An aspartate at the end of a helix stands out on the S4 domain protein YaaA, from the Terrabacteria group: both chains of the starting antibody Fv reach for it. All structures and binding effects described here are computed, not measured.

Target sequence: MKEVRISTEYITLGQFLKLAYIVDTGGQAKAFLADRSVYVNGEPENKRGKKLYKNDIIAVEGCGKFKITGN

Starting Fv: VH: QVQLVQSGAEVKKPGSSVKVSCKASGYTFTSRTISWVRQAPGQGLEYLGIIYTKSGRANYNEKFKGRVTITADKSTSTAYMELSSLRSEDTAVYYCAREPIPNDNEEDRQLVWGQGTMVTVSS VL: DVVMTQSPLSLPVTLGQPASISCRSSQSVERGGIHTYLYWFQQRPGQSPRRLIYEASERDSGVPDRFSGSGSGTDFTLKISRVEAEDVGVYYCMQSLHFPRTFGQGTKLEIK

Co-folded model of the target and the binder:
Amino acid sequence: MKEVRISTEYITLGQFLKLAYIVDTGGQAKAFLADRSVYVNGEPENKRGKKLYKNDIIAVEGCGKFKITGN
Amino acid sequence: QVQLVQSGAEVKKPGSSVKVSCKASGYTFTSRTISWVRQAPGQGLEYLGIIYTKSGRANYNEKFKGRVTITADKSTSTAYMELSSLRSEDTAVYYCAREPIPNDNEEDRQLVWGQGTMVTVSS
Amino acid sequence: DVVMTQSPLSLPVTLGQPASISCRSSQSVERGGIHTYLYWFQQRPGQSPRRLIYEASERDSGVPDRFSGSGSGTDFTLKISRVEAEDVGVYYCMQSLHFPRTFGQGTKLEIK
């Protein structure tokens, strides 16, 4: 399970996709979420504005599983 | 044990619509997305779209020019694909599939397909 | 749309011999230097498609180790080290990086 460290209270799902090297831009994140299976704590999610907090688990088909970590 | 069962074959006239059902069992329907592809006789695979079954939000291949609608009925654990303004080139086998999750659980990692639904469009 | 081009389109092979299928994409299907959105599917005669390979090289659950995928960027290969009778069917590559997902035209594997 890969880790994505954040220094803020949360990041958005769109920001996560960029930090995890899944996409390069916000426009790419929107297109990715429209067409790909993405899950936050086991629940399907397709909104790039979805807030992610420390200890959230994100599963992305084709990329694996990620945990949000903090300081 | 996870199973997707599709509705039976259909013969349609040009200009009409078809609605193919895909009933899911053996897992929590709203926990997984469902995608749709088709395959014309003797041809390759073509992506139609995907639905987030919990929210009902769908995304479509624009090639179909707004003719395709994908929906989900949570109460019956059934996804639907409707294709309107049918043309002879829409003759194909239509498949639904449950998209995998990259979890430790082997069953979750499986891409599960329906058996296919033949739609024939002829005058 | 990203065009996926397979070669060969027809692949007669002798039982027990290796087979190799090429797939080229019109754009890179890699992102961030670490994610490759390239997949291989098998469709046996009369059956629904089955995913064999994801991330260009990772075998799906239950896929025999005689199947292997490799490649990067725009050039990818599926290899079968020793073809068996049950391997007859059509093989497709697919990319999912660029919307919409697109498939190669297929490679029909037959026993000669």
């Amino acid at each position: 399970m890969k880790e994505v460290r954040i220094s803020t209270e949360y990041i958005t799902l769109g920001q996560f996709l960029k930090l995890a090297y899944i996409v390069d831009t916000g426009g790419q994140a929107k297109a990715f979420l429209a067409d790909r299976s993405v899950y936050v704590n086991g629940e399907p999610e397709n909104k790039r504005g979805k807030k992610l907090y420390k200890n959230d688990i994100i599963a992305v088909e084709g990329c694996g599983k990620f945990k949000i970590t903090g300081n | 044990q996870v199973q997707l069962v599709q509705s039976g074959a259909e013969v349609k006239k040009p200009g009409s619509s078809v609605k193919v059902s895909c009933k899911a069992s053996g897992y929590t329907f709203t926990s997984r997305t469902i995608s749709w592809v088709r395959q014309a006789p003797g041809q390759g695979l073509e992506y139609l779209g995907i639905i987030y079954t919990k929210s009902g939000r769908a995304n479509y291949n624009e090639k179909f020019k707004g003719r395709v609608t994908i929906t989900a009925d949570k109460s019956t654990s059934t996804a639907y694909m409707e294709l309107s303004s049918l043309r002879s080139e829409d003759t194909a086998v239509y498949y639904c599939a449950r998209e995998p999750i990259p979890n430790d659980n082997e069953e979750d990692r499986q891409l599960v397909w329906g058996q296919g639904t033949m739609v024939t469009v002829s005058s | 749309d990203v065009v996926m081009t397979q070669s060969p389109l027809s692949l007669p092979v002798t039982l027990g011999q290796p087979a190799s299928i090429s797939c080229r994409s019109s754009q890179s299907v890699e992102r961030g230097g670490i994610h490759t959105y390239l997949y291989w599917f098998q469709q046996r005669p009369g059956q629904s498609p089955r995913r064999l390979i994801y991330e260009a090289s990772e075998r799906d659950s239950g896929v025999p180790d005689r199947f292997s995928g490799s490649g990067s960027g725009t050039d990818f290969t599926l290899k079968i080290s020793r073809v068996e009778a049950e391997d007859v069917g059509v093989y497709y590559c697919m990319q999912s990086l660029h919307f919409p997902r697109t498939f190669g035209q297929g490679t029909k594997l037959e026993i000669k």

H: and L: mark the antibody's heavy and light chains, and unprefixed residues belong to the target. Numbering is sequential along each chain. Each round mutates the parent sequence, the best design so far.

## Round 1: L:R31Y

In the model, L:R31Y seems highly unfavorable to binding. In CDR-L1, L:Arg31 lies against Ile22, Val23 and Gln28 and forms a salt bridge with Asp24. The variant has no reliable binding pose, plausibly because tyrosine cannot supply that positive charge.

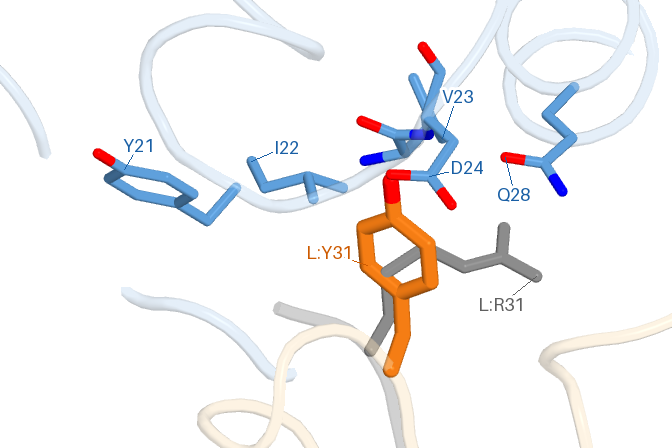
L:R31Y, with the old side chain gray, the new one orange, and target residues including Ile22 and Asp24 blue. Each close-up shows one of several predicted models, with close polar atoms joined by dashes; the description keeps to bonds found in a majority of the models.

## Round 2: H:R57L and L:Y39W

The predicted affinity conferred by H:R57L with L:Y39W trails that of the parent sequence. H:Arg57 in CDR-H2 rests on Asn46, near the like-charged Lys47, while L:Tyr39 in CDR-L1 grazes Arg36, Glu61 and Gly62. The variant cannot be placed confidently, and neither mutation can be blamed alone.

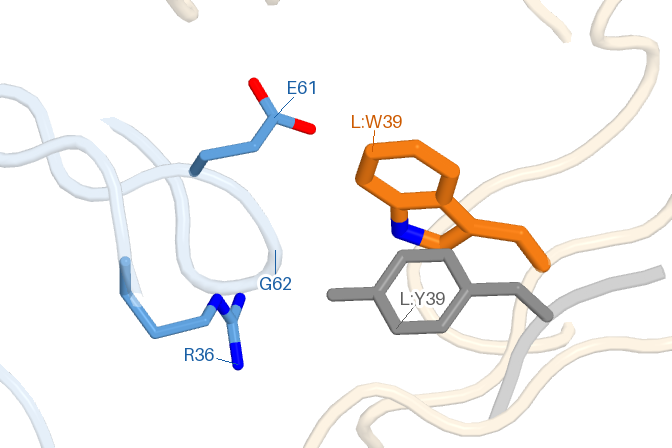
L:Y39W beside Arg36, Glu61 and Gly62.

## Round 3: H:P102Y

When you put H:P102Y into CDR-H3, predicted affinity rises sharply, and this variant becomes the parent sequence. The proline touched Ala59, Val60, Glu61 and Gly64. The tyrosine packs only against Gly64, where the lack of a side chain may let a ring lie close.

The whole pose also shifts, which may matter as much. H:Thr33 trades hydrogen bonds to Ser37 and Tyr39 for bonds to Glu61, the H:Ser31 backbone bonds to Ser37, and H:Tyr47 loses its bond to Asp35.

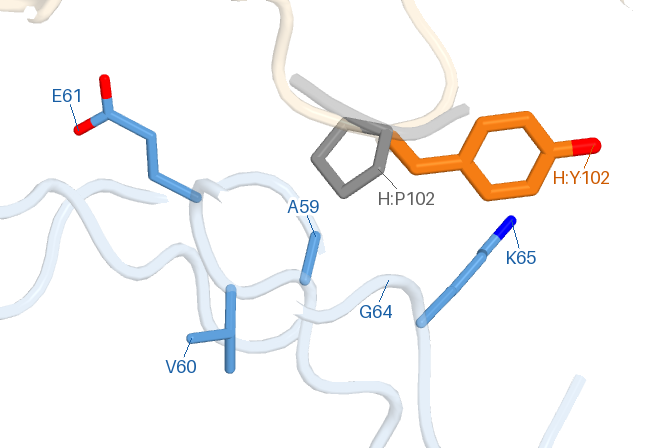
H:P102Y with Ala59, Val60, Glu61, Gly64 and Lys65.

## Round 4: H:R32I

Placed in the parent sequence, H:R32I seems very unfavorable to modelled binding. H:Arg32 in CDR-H1 only brushes Ser37 and Glu61, yet isoleucine leaves no dependable pose. Such faint contacts do not explain the loss.

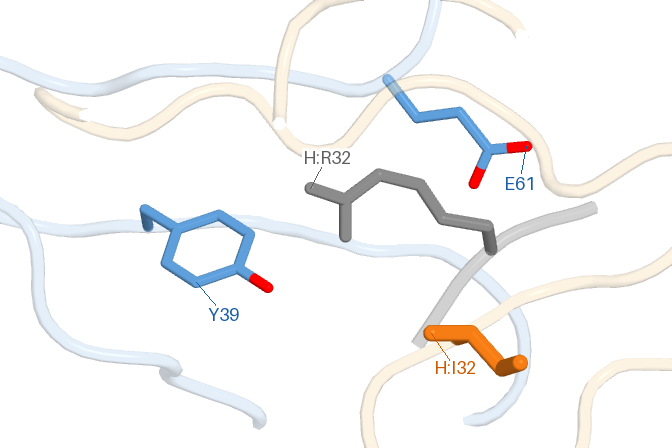
H:R32I near Tyr39 and Glu61.

## Round 5: L:G32H

The computed affinity with L:G32H falls far short of the parent's. L:Gly32 in CDR-L1 sits at the edge of Tyr21, and the histidine variant has no convincing pose. The loop may need glycine's small size or backbone freedom.

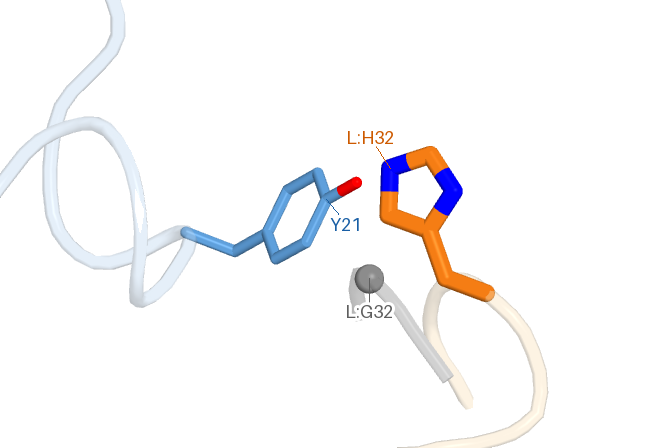
L:G32H overlaid on the parent's pose, next to Tyr21.

## Round 6: H:P100I and L:R31N

When you introduce H:P100I and L:R31N, expected affinity drops steeply. H:Pro100 in CDR-H3 skims Glu61 and Gly62, whereas L:Arg31 now bonds to the backbone of Tyr21 and Ile22 and pairs with Asp24. The variant's pose is uncertain. Lost charge would fit round 1, but replacing the rigid proline could also contribute.

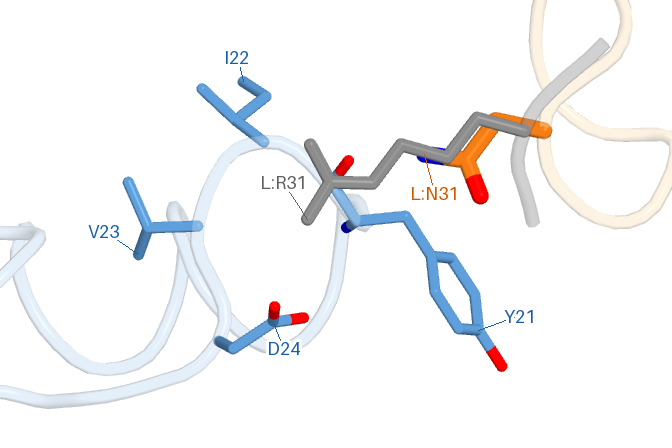
L:R31N overlaid on the parent's pose, near Tyr21, Ile22 and Asp24.

## Round 7: H:T33S and L:R31K

Together, H:T33S and L:R31K seem favorable to predicted binding, and both are carried forward. Serine keeps threonine's hydrogen bonds from CDR-H1 to Glu61. Lysine gives up arginine's bonds to the target backbone but retains the Tyr21 packing and Asp24 salt bridge, suggesting that charge is the essential feature. H:Glu99 also gains contact with Glu61. The benefit cannot be assigned to either mutation alone.

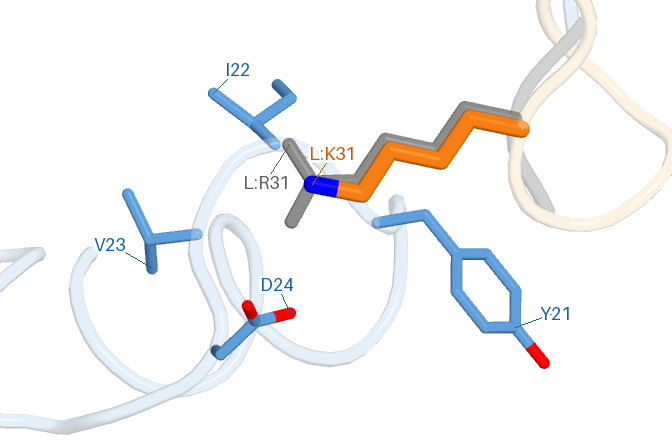
L:R31K with Tyr21, Ile22, Val23 and Asp24.

## Round 8: L:A56G

The modelled affinity conferred by L:A56G roughly equals that of the parent sequence, which is kept. Neither residue at this CDR-L2 position makes lasting contact with the target.

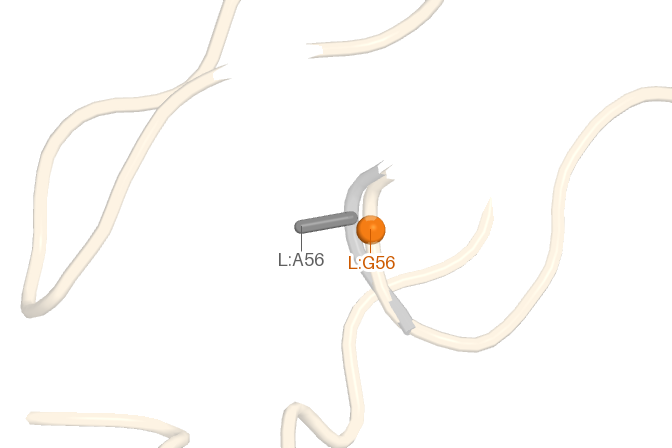
L:A56G, with no target residue near enough to draw.

## Round 9: H:N103F and L:E55Y

Put in H:N103F and L:E55Y, and computed affinity falls a long way. In CDR-H3, H:Asn103 lightly touches Tyr39, Ala59 and Lys65, while phenylalanine grazes only Lys65. In CDR-L2, L:Glu55's salt bridge with Lys2 gives way to a tyrosine that packs against Gly64 and bonds to its backbone. L:His35 also loses its bond to Lys2, and H:Ile101 leaves Ala59 and Val60. These losses probably outweigh the gains, though each mutation's share is unknown.

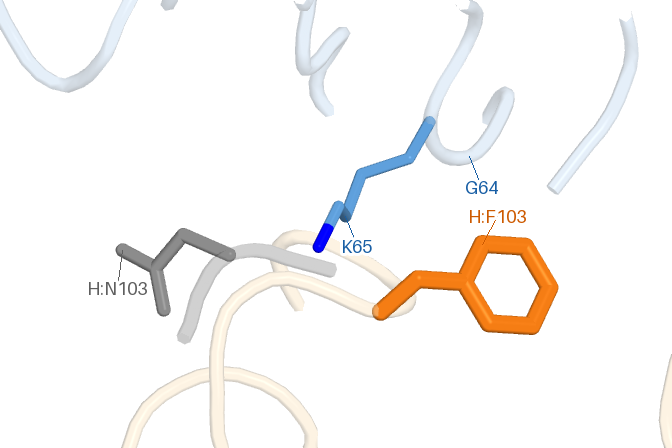
H:N103F near Gly64 and Lys65, with the parent overlaid on the variant's pose.

## Round 10: H:R57Y

By prediction, H:R57Y seems unfavorable to binding. In the current pose H:Arg57 forms a salt bridge with Asp35, which the neutral tyrosine scarcely reaches. H:Lys54 also loses its contacts with Ala34 and Asn46. The missing charge pair is a likely cause.

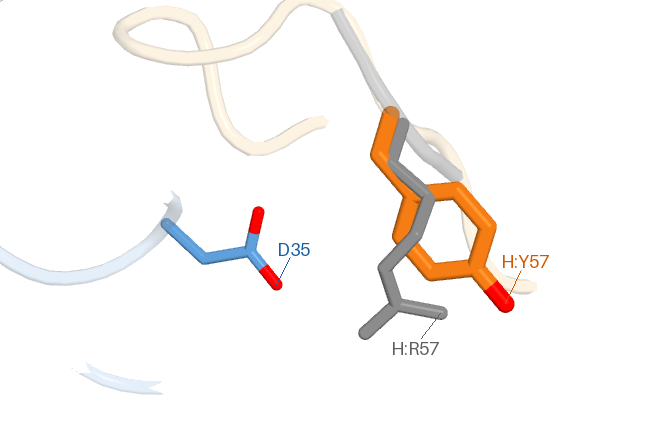
H:R57Y beside Asp35.

## Round 11: H:S55R and L:Y37F

The expected affinity with H:S55R and L:Y37F lags far behind the parent's. H:Ser55 in CDR-H2 hydrogen-bonds to Asp35, and L:Tyr37 in CDR-L1 just meets Gly62 and Cys63. No trustworthy pose emerges. Arginine may be too large for serine's place, but the lost tyrosine hydroxyl cannot be ruled out.

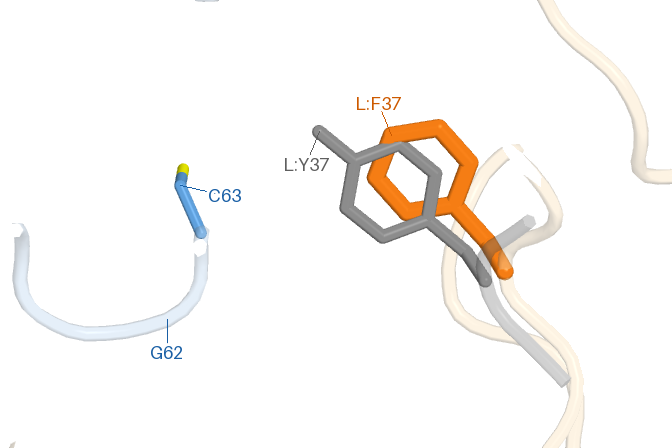
L:Y37F overlaid on the parent's pose, by Gly62 and Cys63.

## Round 12: L:I34V

When you put L:I34V into CDR-L1, predicted affinity falls. Valine keeps the backbone hydrogen bond to Lys2 and the packing against Tyr21 but no longer covers Ala20, and H:Lys54 slips off Ala34. Isoleucine's extra carbon apparently helps fill this nonpolar patch.

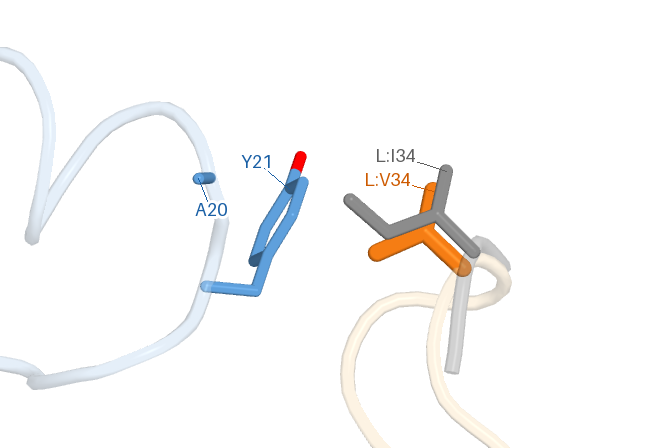
L:I34V with Ala20 and Tyr21.

## Round 13: L:G32Y

In the parent sequence, L:G32Y seems unfavorable to computed binding. Where glycine hardly met Tyr21, tyrosine packs against it and hydrogen-bonds to Asp24. However, the heavy chain loses packing on Ala34, Asp35 and Glu61. As with histidine, bulk here may disturb the wider fit.

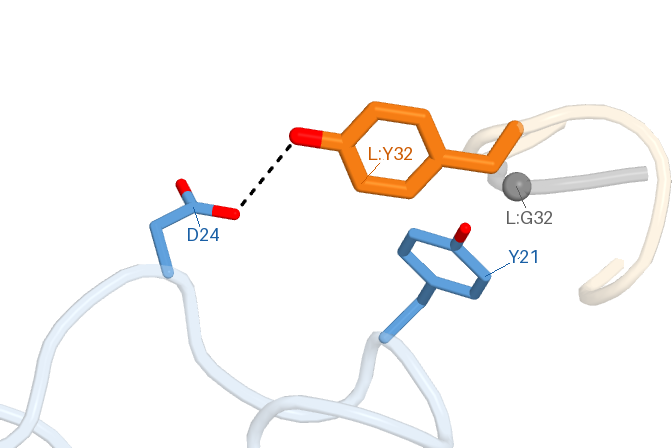
L:G32Y with Tyr21 and Asp24.

## Round 14: H:N103L

The predicted affinity conferred by H:N103L exceeds that of the parent sequence, so the mutation is kept. Leucine turns asparagine's glancing contact with Tyr39 into packing, as suits a nonpolar side chain beside an aromatic ring. That appears to outweigh losing H:Ser33's backbone bond to Glu61 and some CDR-H2 packing on Ala34 and Asp35.

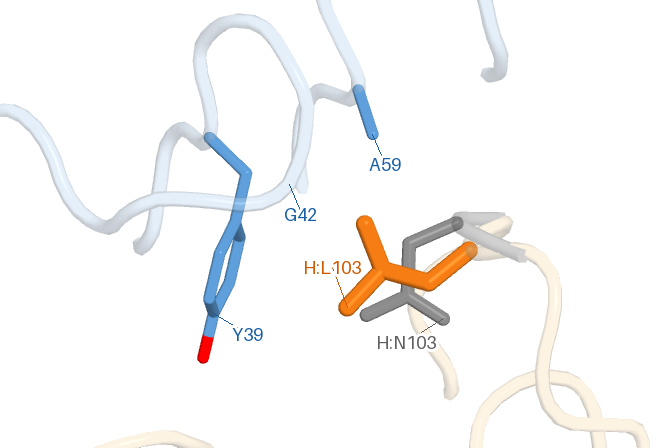
H:N103L with Tyr39, Gly42 and Ala59.

## Round 15: H:K54W

When you place H:K54W in CDR-H2, modelled affinity plunges. H:Lys54 lies along Asp35 and hydrogen-bonds to Asn46 and the backbone of Leu33 and Arg36. The variant lacks a reliable pose, presumably because a bulky, rigid indole cannot reproduce this network.

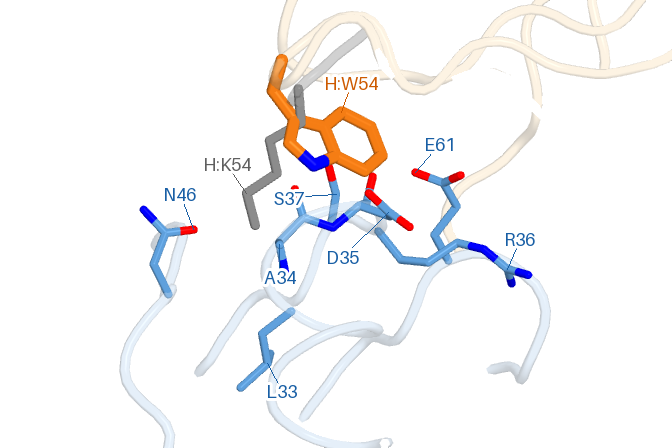
H:K54W overlaid on the parent's pose, among Leu33, Asp35, Arg36 and Asn46.

## Round 16: L:H35N

L:H35N seems essentially inconsequential for predicted binding, and the parent sequence stays. In CDR-L1, asparagine preserves histidine's hydrogen bonds to Lys2 and the Ala20 backbone but loses its packing on Lys2, Tyr21 and Phe66. Elsewhere, L:Ile34 loses its bond to Lys2, H:Ser33 regains its backbone bond to Glu61, and L:Tyr37 settles against Cys63. These exchanges may cancel out.

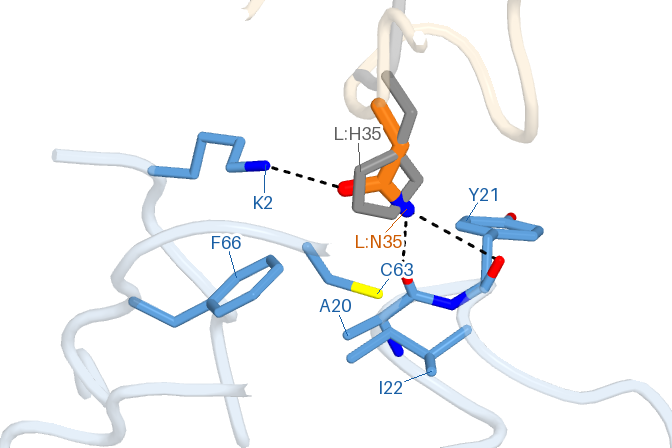
L:H35N with Lys2, Ala20, Tyr21 and Phe66.

## What the target wants

The best design of the series carries H:T33S, H:P102Y, H:N103L and L:R31K, and is predicted to bind far better than the start, with a confidently modelled interface.

Its sequence: VH: QVQLVQSGAEVKKPGSSVKVSCKASGYTFTSRSISWVRQAPGQGLEYLGIIYTKSGRANYNEKFKGRVTITADKSTSTAYMELSSLRSEDTAVYYCAREPIYLDNEEDRQLVWGQGTMVTVSS VL: DVVMTQSPLSLPVTLGQPASISCRSSQSVEKGGIHTYLYWFQQRPGQSPRRLIYEASERDSGVPDRFSGSGSGTDFTLKISRVEAEDVGVYYCMQSLHFPRTFGQGTKLEIK

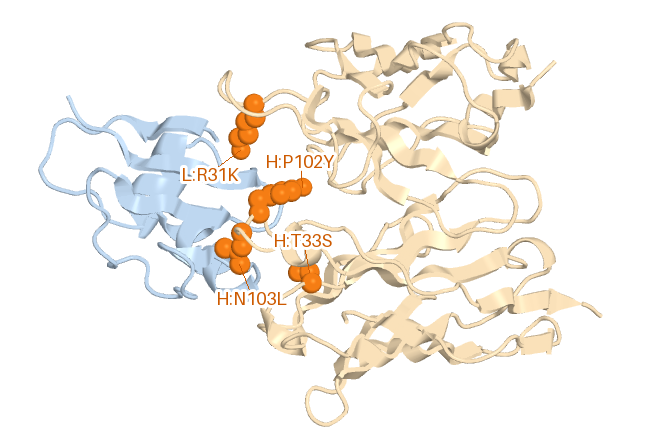
The final complex, with the target pale blue, the antibody pale orange and the mutated side chains as orange spheres.

The predictions favor a polar CDR-H2 around Asp35, with a positive charge at H:57, lysine's hydrogen bonds at H:54 and probably a small hydroxyl side chain at H:55. Along the target's strands they favor nonpolar and aromatic packing: H:Ile101 across Tyr39, Ala59 and Val60, tyrosine at H:102 on Gly64, and leucine at H:103 on Tyr39. A hydroxyl at H:33 serves Glu61.

In the light chain, they favor a positive charge at L:31 for Asp24, isoleucine at L:34 for Ala20 and Tyr21, a hydrogen-bonding residue at L:35, and probably an acid at L:55 for Lys2. They argue against replacing these charged residues with aromatics, adding bulk at L:Gly32, or assuming that a lightly contacting residue such as H:Arg32 is free to change.